The target is a pentapeptide repeat protein from Corynebacterium, with eight copies of the repeat, and the sequence shown may be a single domain of it. Its site is made mostly of strands and loops, and mixes aromatic, polar and charged side chains. The binder is a nanobody of 118 residues, numbered sequentially along the chain and not by an antibody scheme. All structures and binding outcomes here are predictions from a computer model, and none has been measured.

Target sequence: MKSVKSGITRPVLKGGMIESISFEGEDLSNLLSGSAYFRLVSFERAVLVKANFIGSEFKGVSFAFADLRRARFDATNAYDCDFRGADVRGALLPGKPEEYAHHEGMIYDETTEFEY

Starting nanobody: QVQLVESGGGLVQPGGSLRLSCVASGFTISSATMNWFRQAPGKEREFVAGVGKSGGRTYYADSVKGRFTVSRDDAKNTVYLQMNSLKPEDTGVYYCKRIQRQSGIELWGQGTQVTVSS

At the start, the nanobody's framework residue Phe47 lies against target Ile54, Gly55 and Ala75. Its CDR2 loop faces target Glu113, Glu115 and Tyr116, while CDR3 runs past target Glu57, Lys59 and Asn77. Every replacement is made in the nanobody, and each design is built on and compared with the best so far, called the working design.

The first design has arginine in place of Gly52, in CDR2, and is predicted to bind much more weakly. The glycine only grazes target Glu115, and with arginine the model finds no convincing complex. The charge should suit a glutamate, so the difficulty may be fitting a long side chain among the existing neighbours.

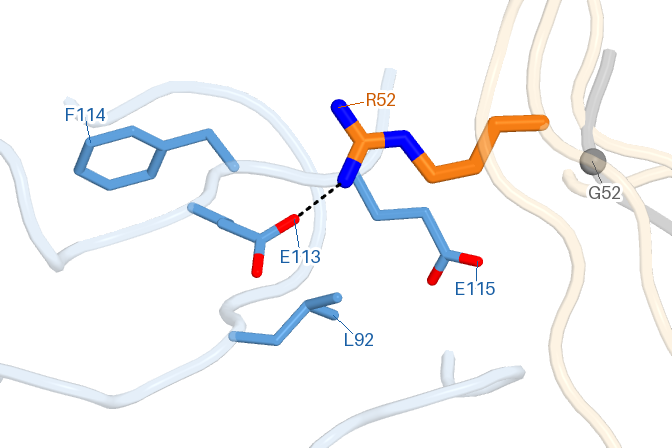
Arginine in place of Gly52 near target Leu92, Glu113 and Glu115, with the old side chain gray, the new one orange and target residues blue. These views use one predicted model apiece and draw its polar contacts as dashes; the description keeps to bonds found in a majority of the models.

Methionine in place of Gln100 and leucine in place of Arg101, both in CDR3, are expected to hurt. Position 100 brushes target Asn77 either way. Arg101 rests on target Pro94 and holds Glu115 by a salt bridge and a backbone hydrogen bond, whereas leucine merely lies against target Ala78 and Glu99. Losing a positive charge in acidic surroundings is the likelier cause.

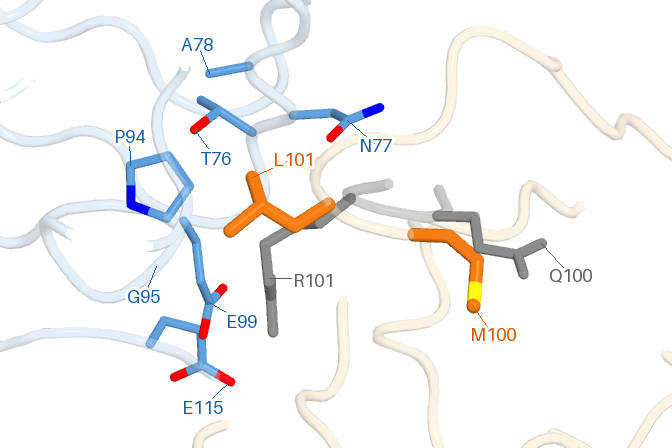
Leucine in place of Arg101 and methionine in place of Gln100, with target Asn77, Ala78, Glu99 and Glu115.

With threonine in place of Ser103, phenylalanine in place of Gly104, leucine in place of Ile105 and lysine in place of Glu106, predicted binding is far weaker. Phe104 gains contact with target Tyr37, Glu57 and Lys59, and Lys106 with Tyr37, while position 105 stays clear of the target. However, the backbone hydrogen bonds from 103 to target Asn77 and from 104 to target Lys59 disappear, and Arg101 switches from target Glu115 to Glu99. The added bulk may disturb how CDR3 lies, though no one replacement can be blamed.

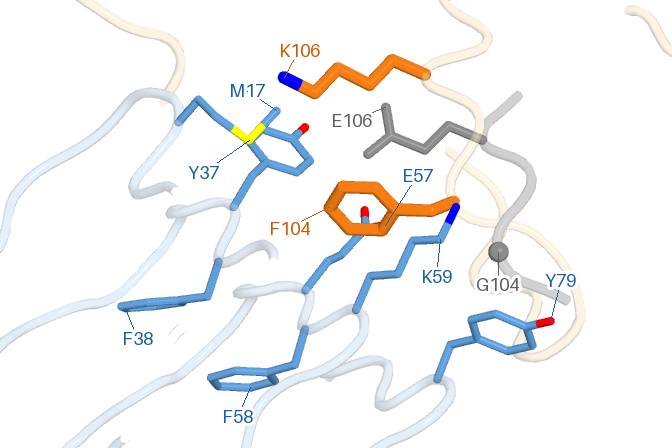
Phenylalanine in place of Gly104 and lysine in place of Glu106, with target Tyr37, Glu57 and Lys59.

A design with valine in place of Ile99 and glycine in place of Arg101 is much less likely to bind, by the model, and has no reliable placement. It shortens the side chain resting on target Asn77 and removes the arginine altogether, so two supports of CDR3 are probably weakened at once.

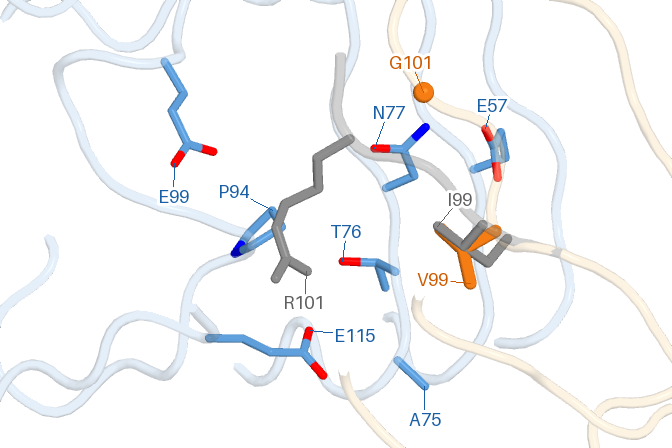
Glycine in place of Arg101 and valine in place of Ile99, laid onto the earlier pose with target Asn77, Pro94 and Glu115.

Threonine in place of Arg101, on its own, is predicted to diminish binding greatly. Again no dependable complex forms. Threonine is short and neutral, which suggests that this position needs arginine's reach and charge to engage the target's glutamates.

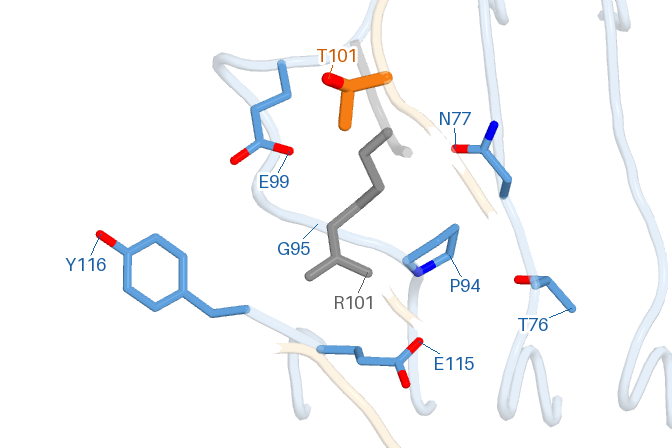
Threonine in place of Arg101, laid onto the earlier pose with target Pro94, Glu99 and Glu115.

Glutamate in place of both Lys53 and Gln100 is expected to hurt badly. Position 53, in CDR2, slips from resting on target Tyr116 to scarcely meeting it, and position 100 remains marginal. Elsewhere, Tyr59 loses its hydrogen bond to target Glu115, Gly104 loses its bond to target Lys59, and Arg101 moves from target Glu115 to Glu99. Two new negative charges are plausibly unwelcome near so many acidic groups.

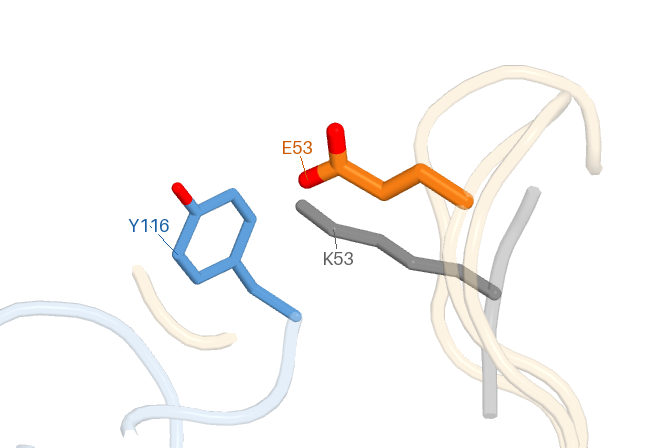
Glutamate in place of Lys53, beside target Tyr116.

The next design puts isoleucine in place of Thr33 in CDR1, tyrosine in place of Arg57, lysine in place of Tyr59 and aspartate in place of Gln102, and its predicted binding is far weaker. The model cannot place it with confidence. Thr33 and Gln102 touch the target only lightly, but Arg57 pairs with target Glu113, and Tyr59 covers target Asp74, Ala75 and Glu115. Giving up both sets of contacts may be the main cost.

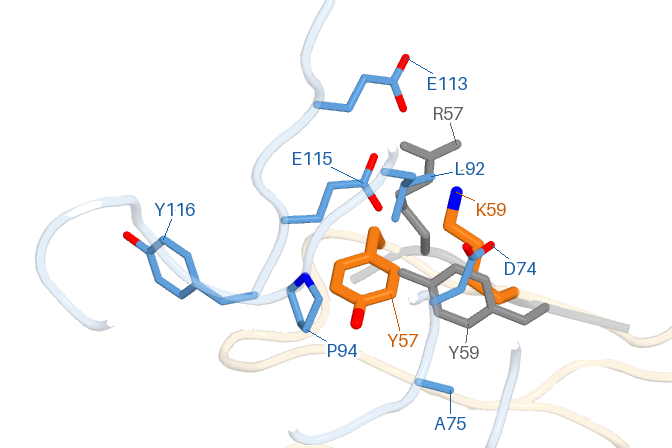
Lysine in place of Tyr59 and tyrosine in place of Arg57, with target Asp74, Ala75, Glu113 and Glu115.

Leucine in place of Tyr59, combined with proline in place of Gly104, is predicted to bind much more weakly. Pro104 keeps the backbone bond to target Lys59 and adds contact with Tyr79. Leu59 settles against target Ile54 and Asp74 but has no hydroxyl to offer Glu115, which also loses its salt bridge to the nanobody's Arg101. Leaving that glutamate without either partner may explain the drop.

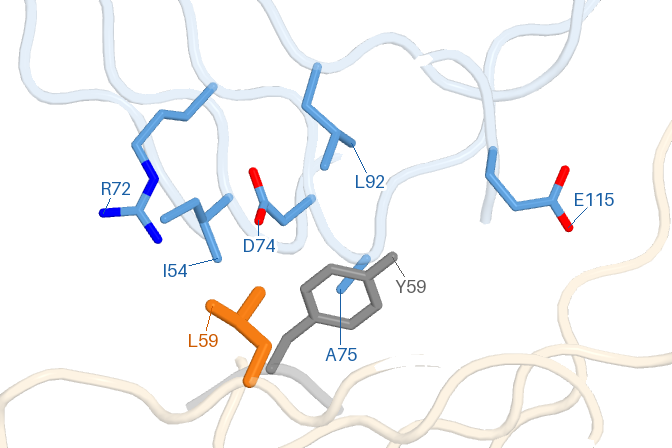
Leucine in place of Tyr59, with target Ile54, Asp74 and Glu115.

Asparagine in place of Gly52 and tyrosine in place of Arg57 make the nanobody much less likely to bind, by the model. No credible arrangement emerges. The pair adds bulk near target Glu115 and removes the charge that meets target Glu113, and either could be responsible.

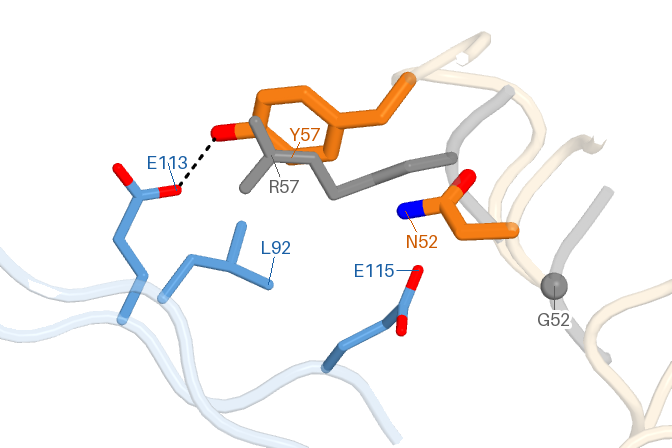
Tyrosine in place of Arg57 and asparagine in place of Gly52, with target Leu92, Glu113 and Glu115.

Aspartate in place of Gly104 leaves predicted binding about the same. The nanobody shifts, and position 104 gives up its bond to target Lys59 without finding another partner. Arg101 loses its salt bridge to target Glu115 but meets Tyr79, Ile99 gains contact with target Glu57 and Thr76, and Glu106 escapes the like charge of target Glu57. These changes appear to cancel, and the working design stays as it is.

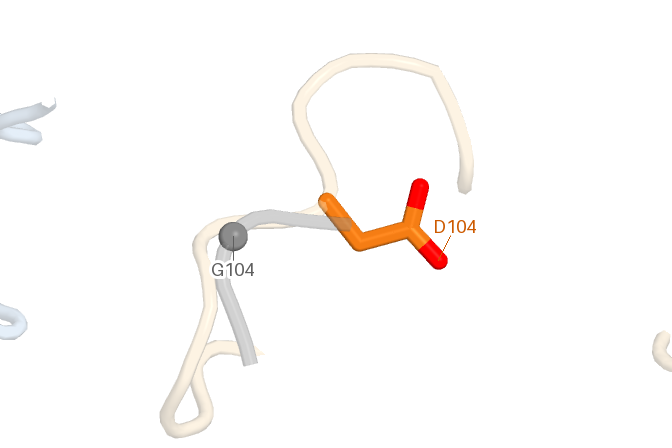
Aspartate in place of Gly104, with the old binder laid onto the new pose and no target residue near enough to draw.

Proline in place of Gly104, this time alone, is predicted to boost binding. The backbone bond to target Lys59 survives, and the proline ring lies against target Tyr79. Arg101 trades target Glu115 for Glu99, and Glu106 comes to rest on target Tyr37. Proline probably offers a compact surface to the aromatic ring while stiffening the loop. This becomes the working design, and it points to Leu59 as the liability in the earlier pairing.

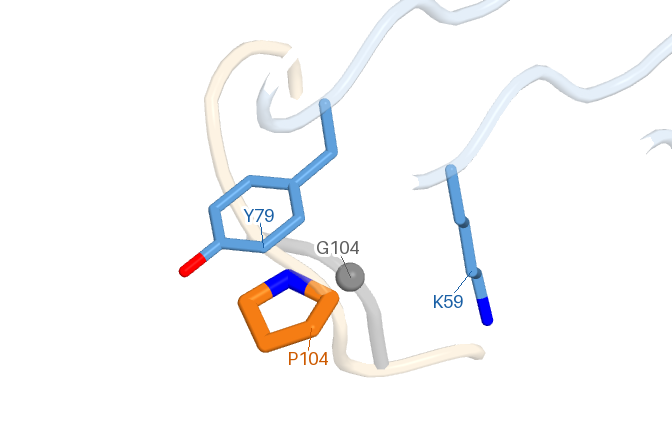
Proline in place of Gly104, with target Lys59 and Tyr79.

With asparagine in place of Arg101 and proline in place of Ser103, predicted binding is far weaker. Asn101 hydrogen-bonds to target Glu99 and the backbone of Ala78, but the arginine's salt bridge and its contacts with target Gly95 and Tyr116 are gone. Pro103 makes no lasting contact, the nanobody shifts, and both Pro104 and Glu106 lose their hold on target Lys59. The new hydrogen bonds seem a poor exchange.

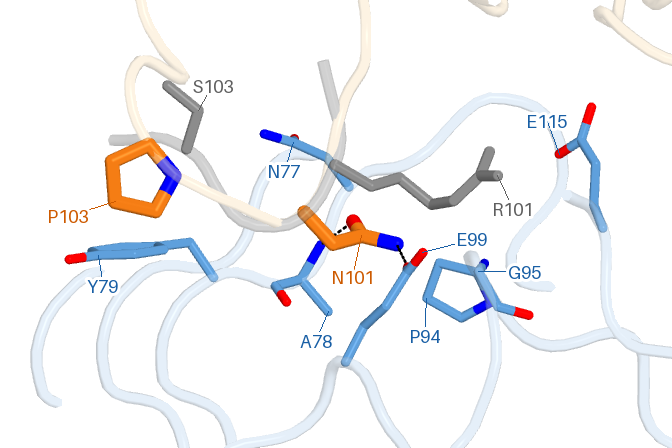
Asparagine in place of Arg101 and proline in place of Ser103, with target Asn77, Ala78 and Glu99.

Tryptophan in place of Pro104 and aspartate in place of Glu106 are expected to hurt. The complex rearranges, and the large indole only skims target Lys59, without proline's contact with Tyr79. The shorter Asp106 loses glutamate's contact with target Tyr37 and salt bridge to Lys59, yet remains near the like charge of Glu57. It apparently keeps the drawback of an acid without the benefits.

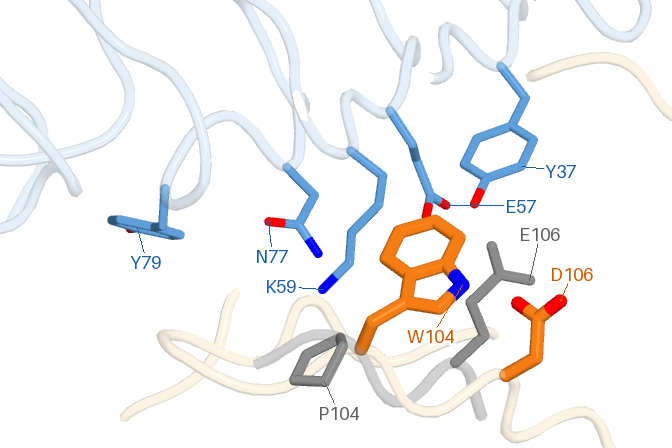
Aspartate in place of Glu106 and tryptophan in place of Pro104, with target Tyr37, Glu57, Lys59 and Tyr79.

A design with asparagine in place of Thr33, arginine in place of Gly52, valine in place of Tyr59 and glycine in place of Gln102 is predicted to bind more tightly. Arg52 now forms a salt bridge with target Glu115, while Val59 leaves that glutamate and sits against target Ile54 and Asp74. Gly102 exchanges glutamine's contacts with target Glu99 for a backbone bond to Asn77, and Asn33 makes no steady contact.

Earlier, arginine at 52 and a smaller residue at 59 each appeared without the other in designs that fared poorly. A reasonable inference is that removing the tyrosine makes room for the arginine, which takes over as the partner of target Glu115, although no design isolates this pair. All four replacements enter the working design.

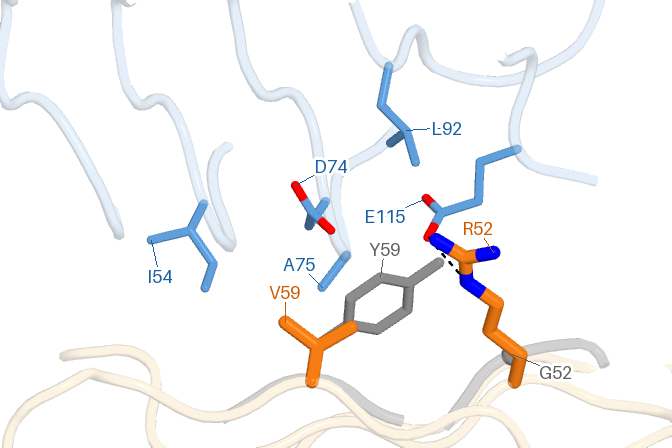
Valine in place of Tyr59 and arginine in place of Gly52, with target Ile54, Asp74 and Glu115.

Isoleucine in place of Gly102 is predicted to diminish binding. The backbone bond to target Asn77 gives way to a glancing contact with Tyr79. Next door, Arg101 turns toward target Thr76 and Pro94, losing Tyr116 and its salt bridge to Glu99. A branched side chain may hinder a loop shape that glycine adopts easily.

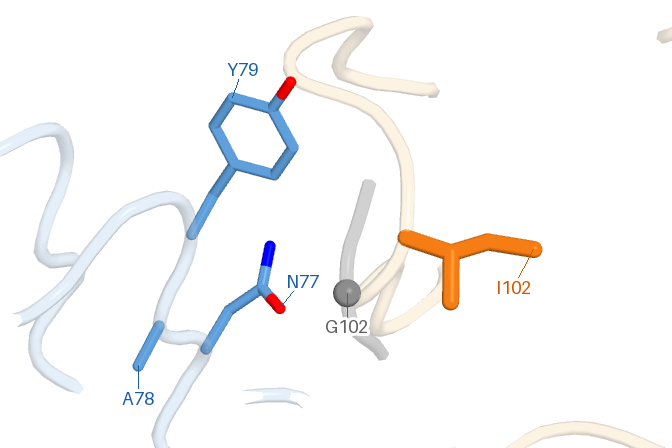
Isoleucine in place of Gly102, with target Asn77, Ala78 and Tyr79.

Serine in place of Lys53 and valine in place of Gln100 are expected to help. Ser53 gives up a faint contact with target Tyr116, and Val100 stays at the fringe of target Asn77. The one new bond lies elsewhere, between Lys97 and target Tyr37, so the replaced residues' own contacts do not explain the gain. Both are carried into the working design.

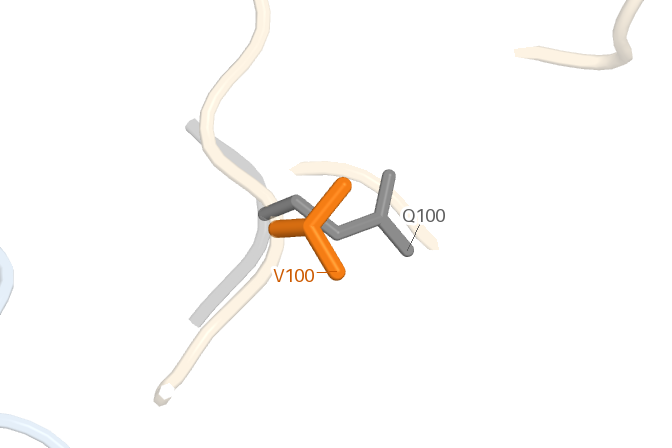
Valine in place of Gln100, with no target residue near enough to draw.

Asparagine in place of Lys97, at the base of CDR3, makes predicted binding far weaker. Lysine pairs with target Glu57 and hydrogen-bonds to Tyr37, and the short, neutral asparagine does neither. The effect spreads, as Asn35 and Arg52 lose their contacts with target Ala75 and Arg57 moves from target Glu115 to Glu113. New contacts from Ile99 to target Ala75 and Thr76 evidently do not compensate.

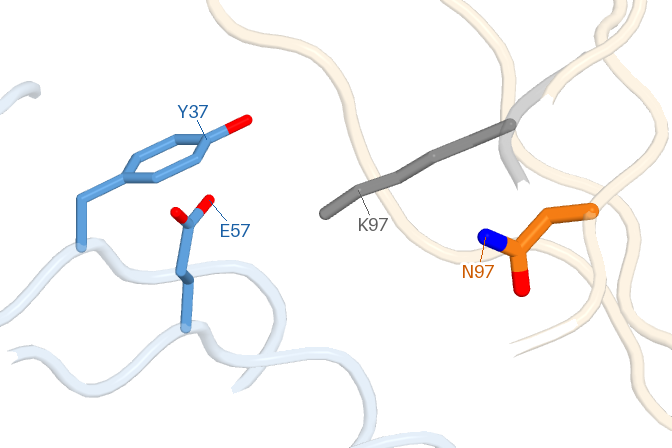
Asparagine in place of Lys97, with target Tyr37 and Glu57.

With tyrosine in place of Lys97, the nanobody is much less likely to bind, by the model, and has no well-defined position on the target. Tyrosine has length and can donate a hydrogen bond, but it is uncharged. Together with the asparagine result, this suggests that the salt bridge to target Glu57 is an anchor.

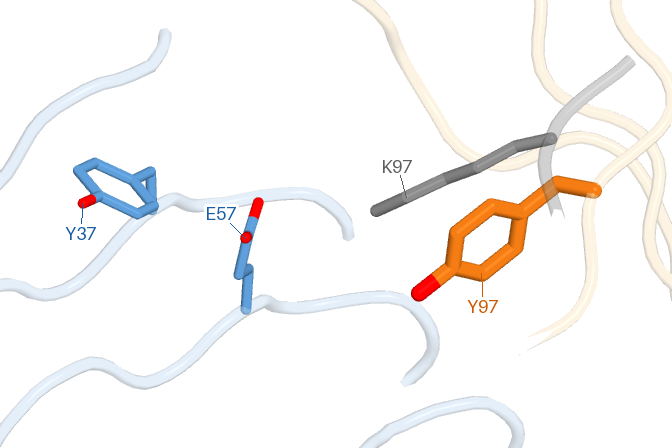
Tyrosine in place of Lys97, with target Tyr37 and Glu57.

Isoleucine in place of Val100 makes no appreciable difference to predicted binding. Both side chains only brush target Asn77, so the extra carbon presumably has little to touch. Valine stays.

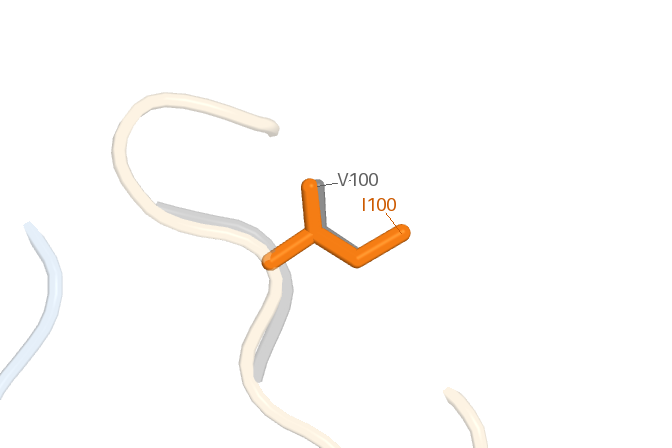
Isoleucine in place of Val100, with no target residue near enough to draw.

The best design overall is therefore the one carrying Asn33, Arg52, Ser53, Val59, Val100, Gly102 and Pro104. It is predicted to bind far more tightly than the starting nanobody, and the model is confident of its interface.

Final nanobody: QVQLVESGGGLVQPGGSLRLSCVASGFTISSANMNWFRQAPGKEREFVAGVRSSGGRTVYADSVKGRFTVSRDDAKNTVYLQMNSLKPEDTGVYYCKRIVRGSPIELWGQGTQVTVSS

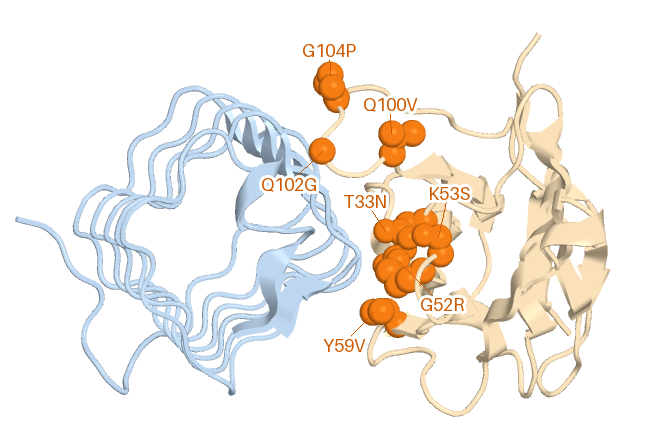
The whole final complex, with the target pale blue, the nanobody pale orange and side chains that differ from the start as orange spheres.

For this target, the predictions favor long, positively charged side chains aimed at its acidic groups. The best-supported cases are Lys97 against target Glu57 and Arg101 against target Glu99, since every design that replaces either fares worse. Arg52 and Arg57 share target Glu115, and Arg57 also reaches target Asp74, but arginine at 52 is favored only in a setting that includes the small Val59.

Around these charges, the predictions favor nonpolar contact from Phe47 and Val59 on target Ile54 and Ala75, and from Ile99 on target Asn77. In CDR3 they favor small residues, with Gly102 and Ser103 bonding through their backbones to target Asn77 and Pro104 lying on target Tyr79, followed by Glu106, which is long enough to reach target Tyr37. Position 100 accepts valine or isoleucine. The things to avoid are neutral residues at 97 or 101, a branched side chain at 102 and leaving target Glu115 without a partner, and, less certainly because they are tried only in combination, large aromatics at 104 and added acids at 53 and 100.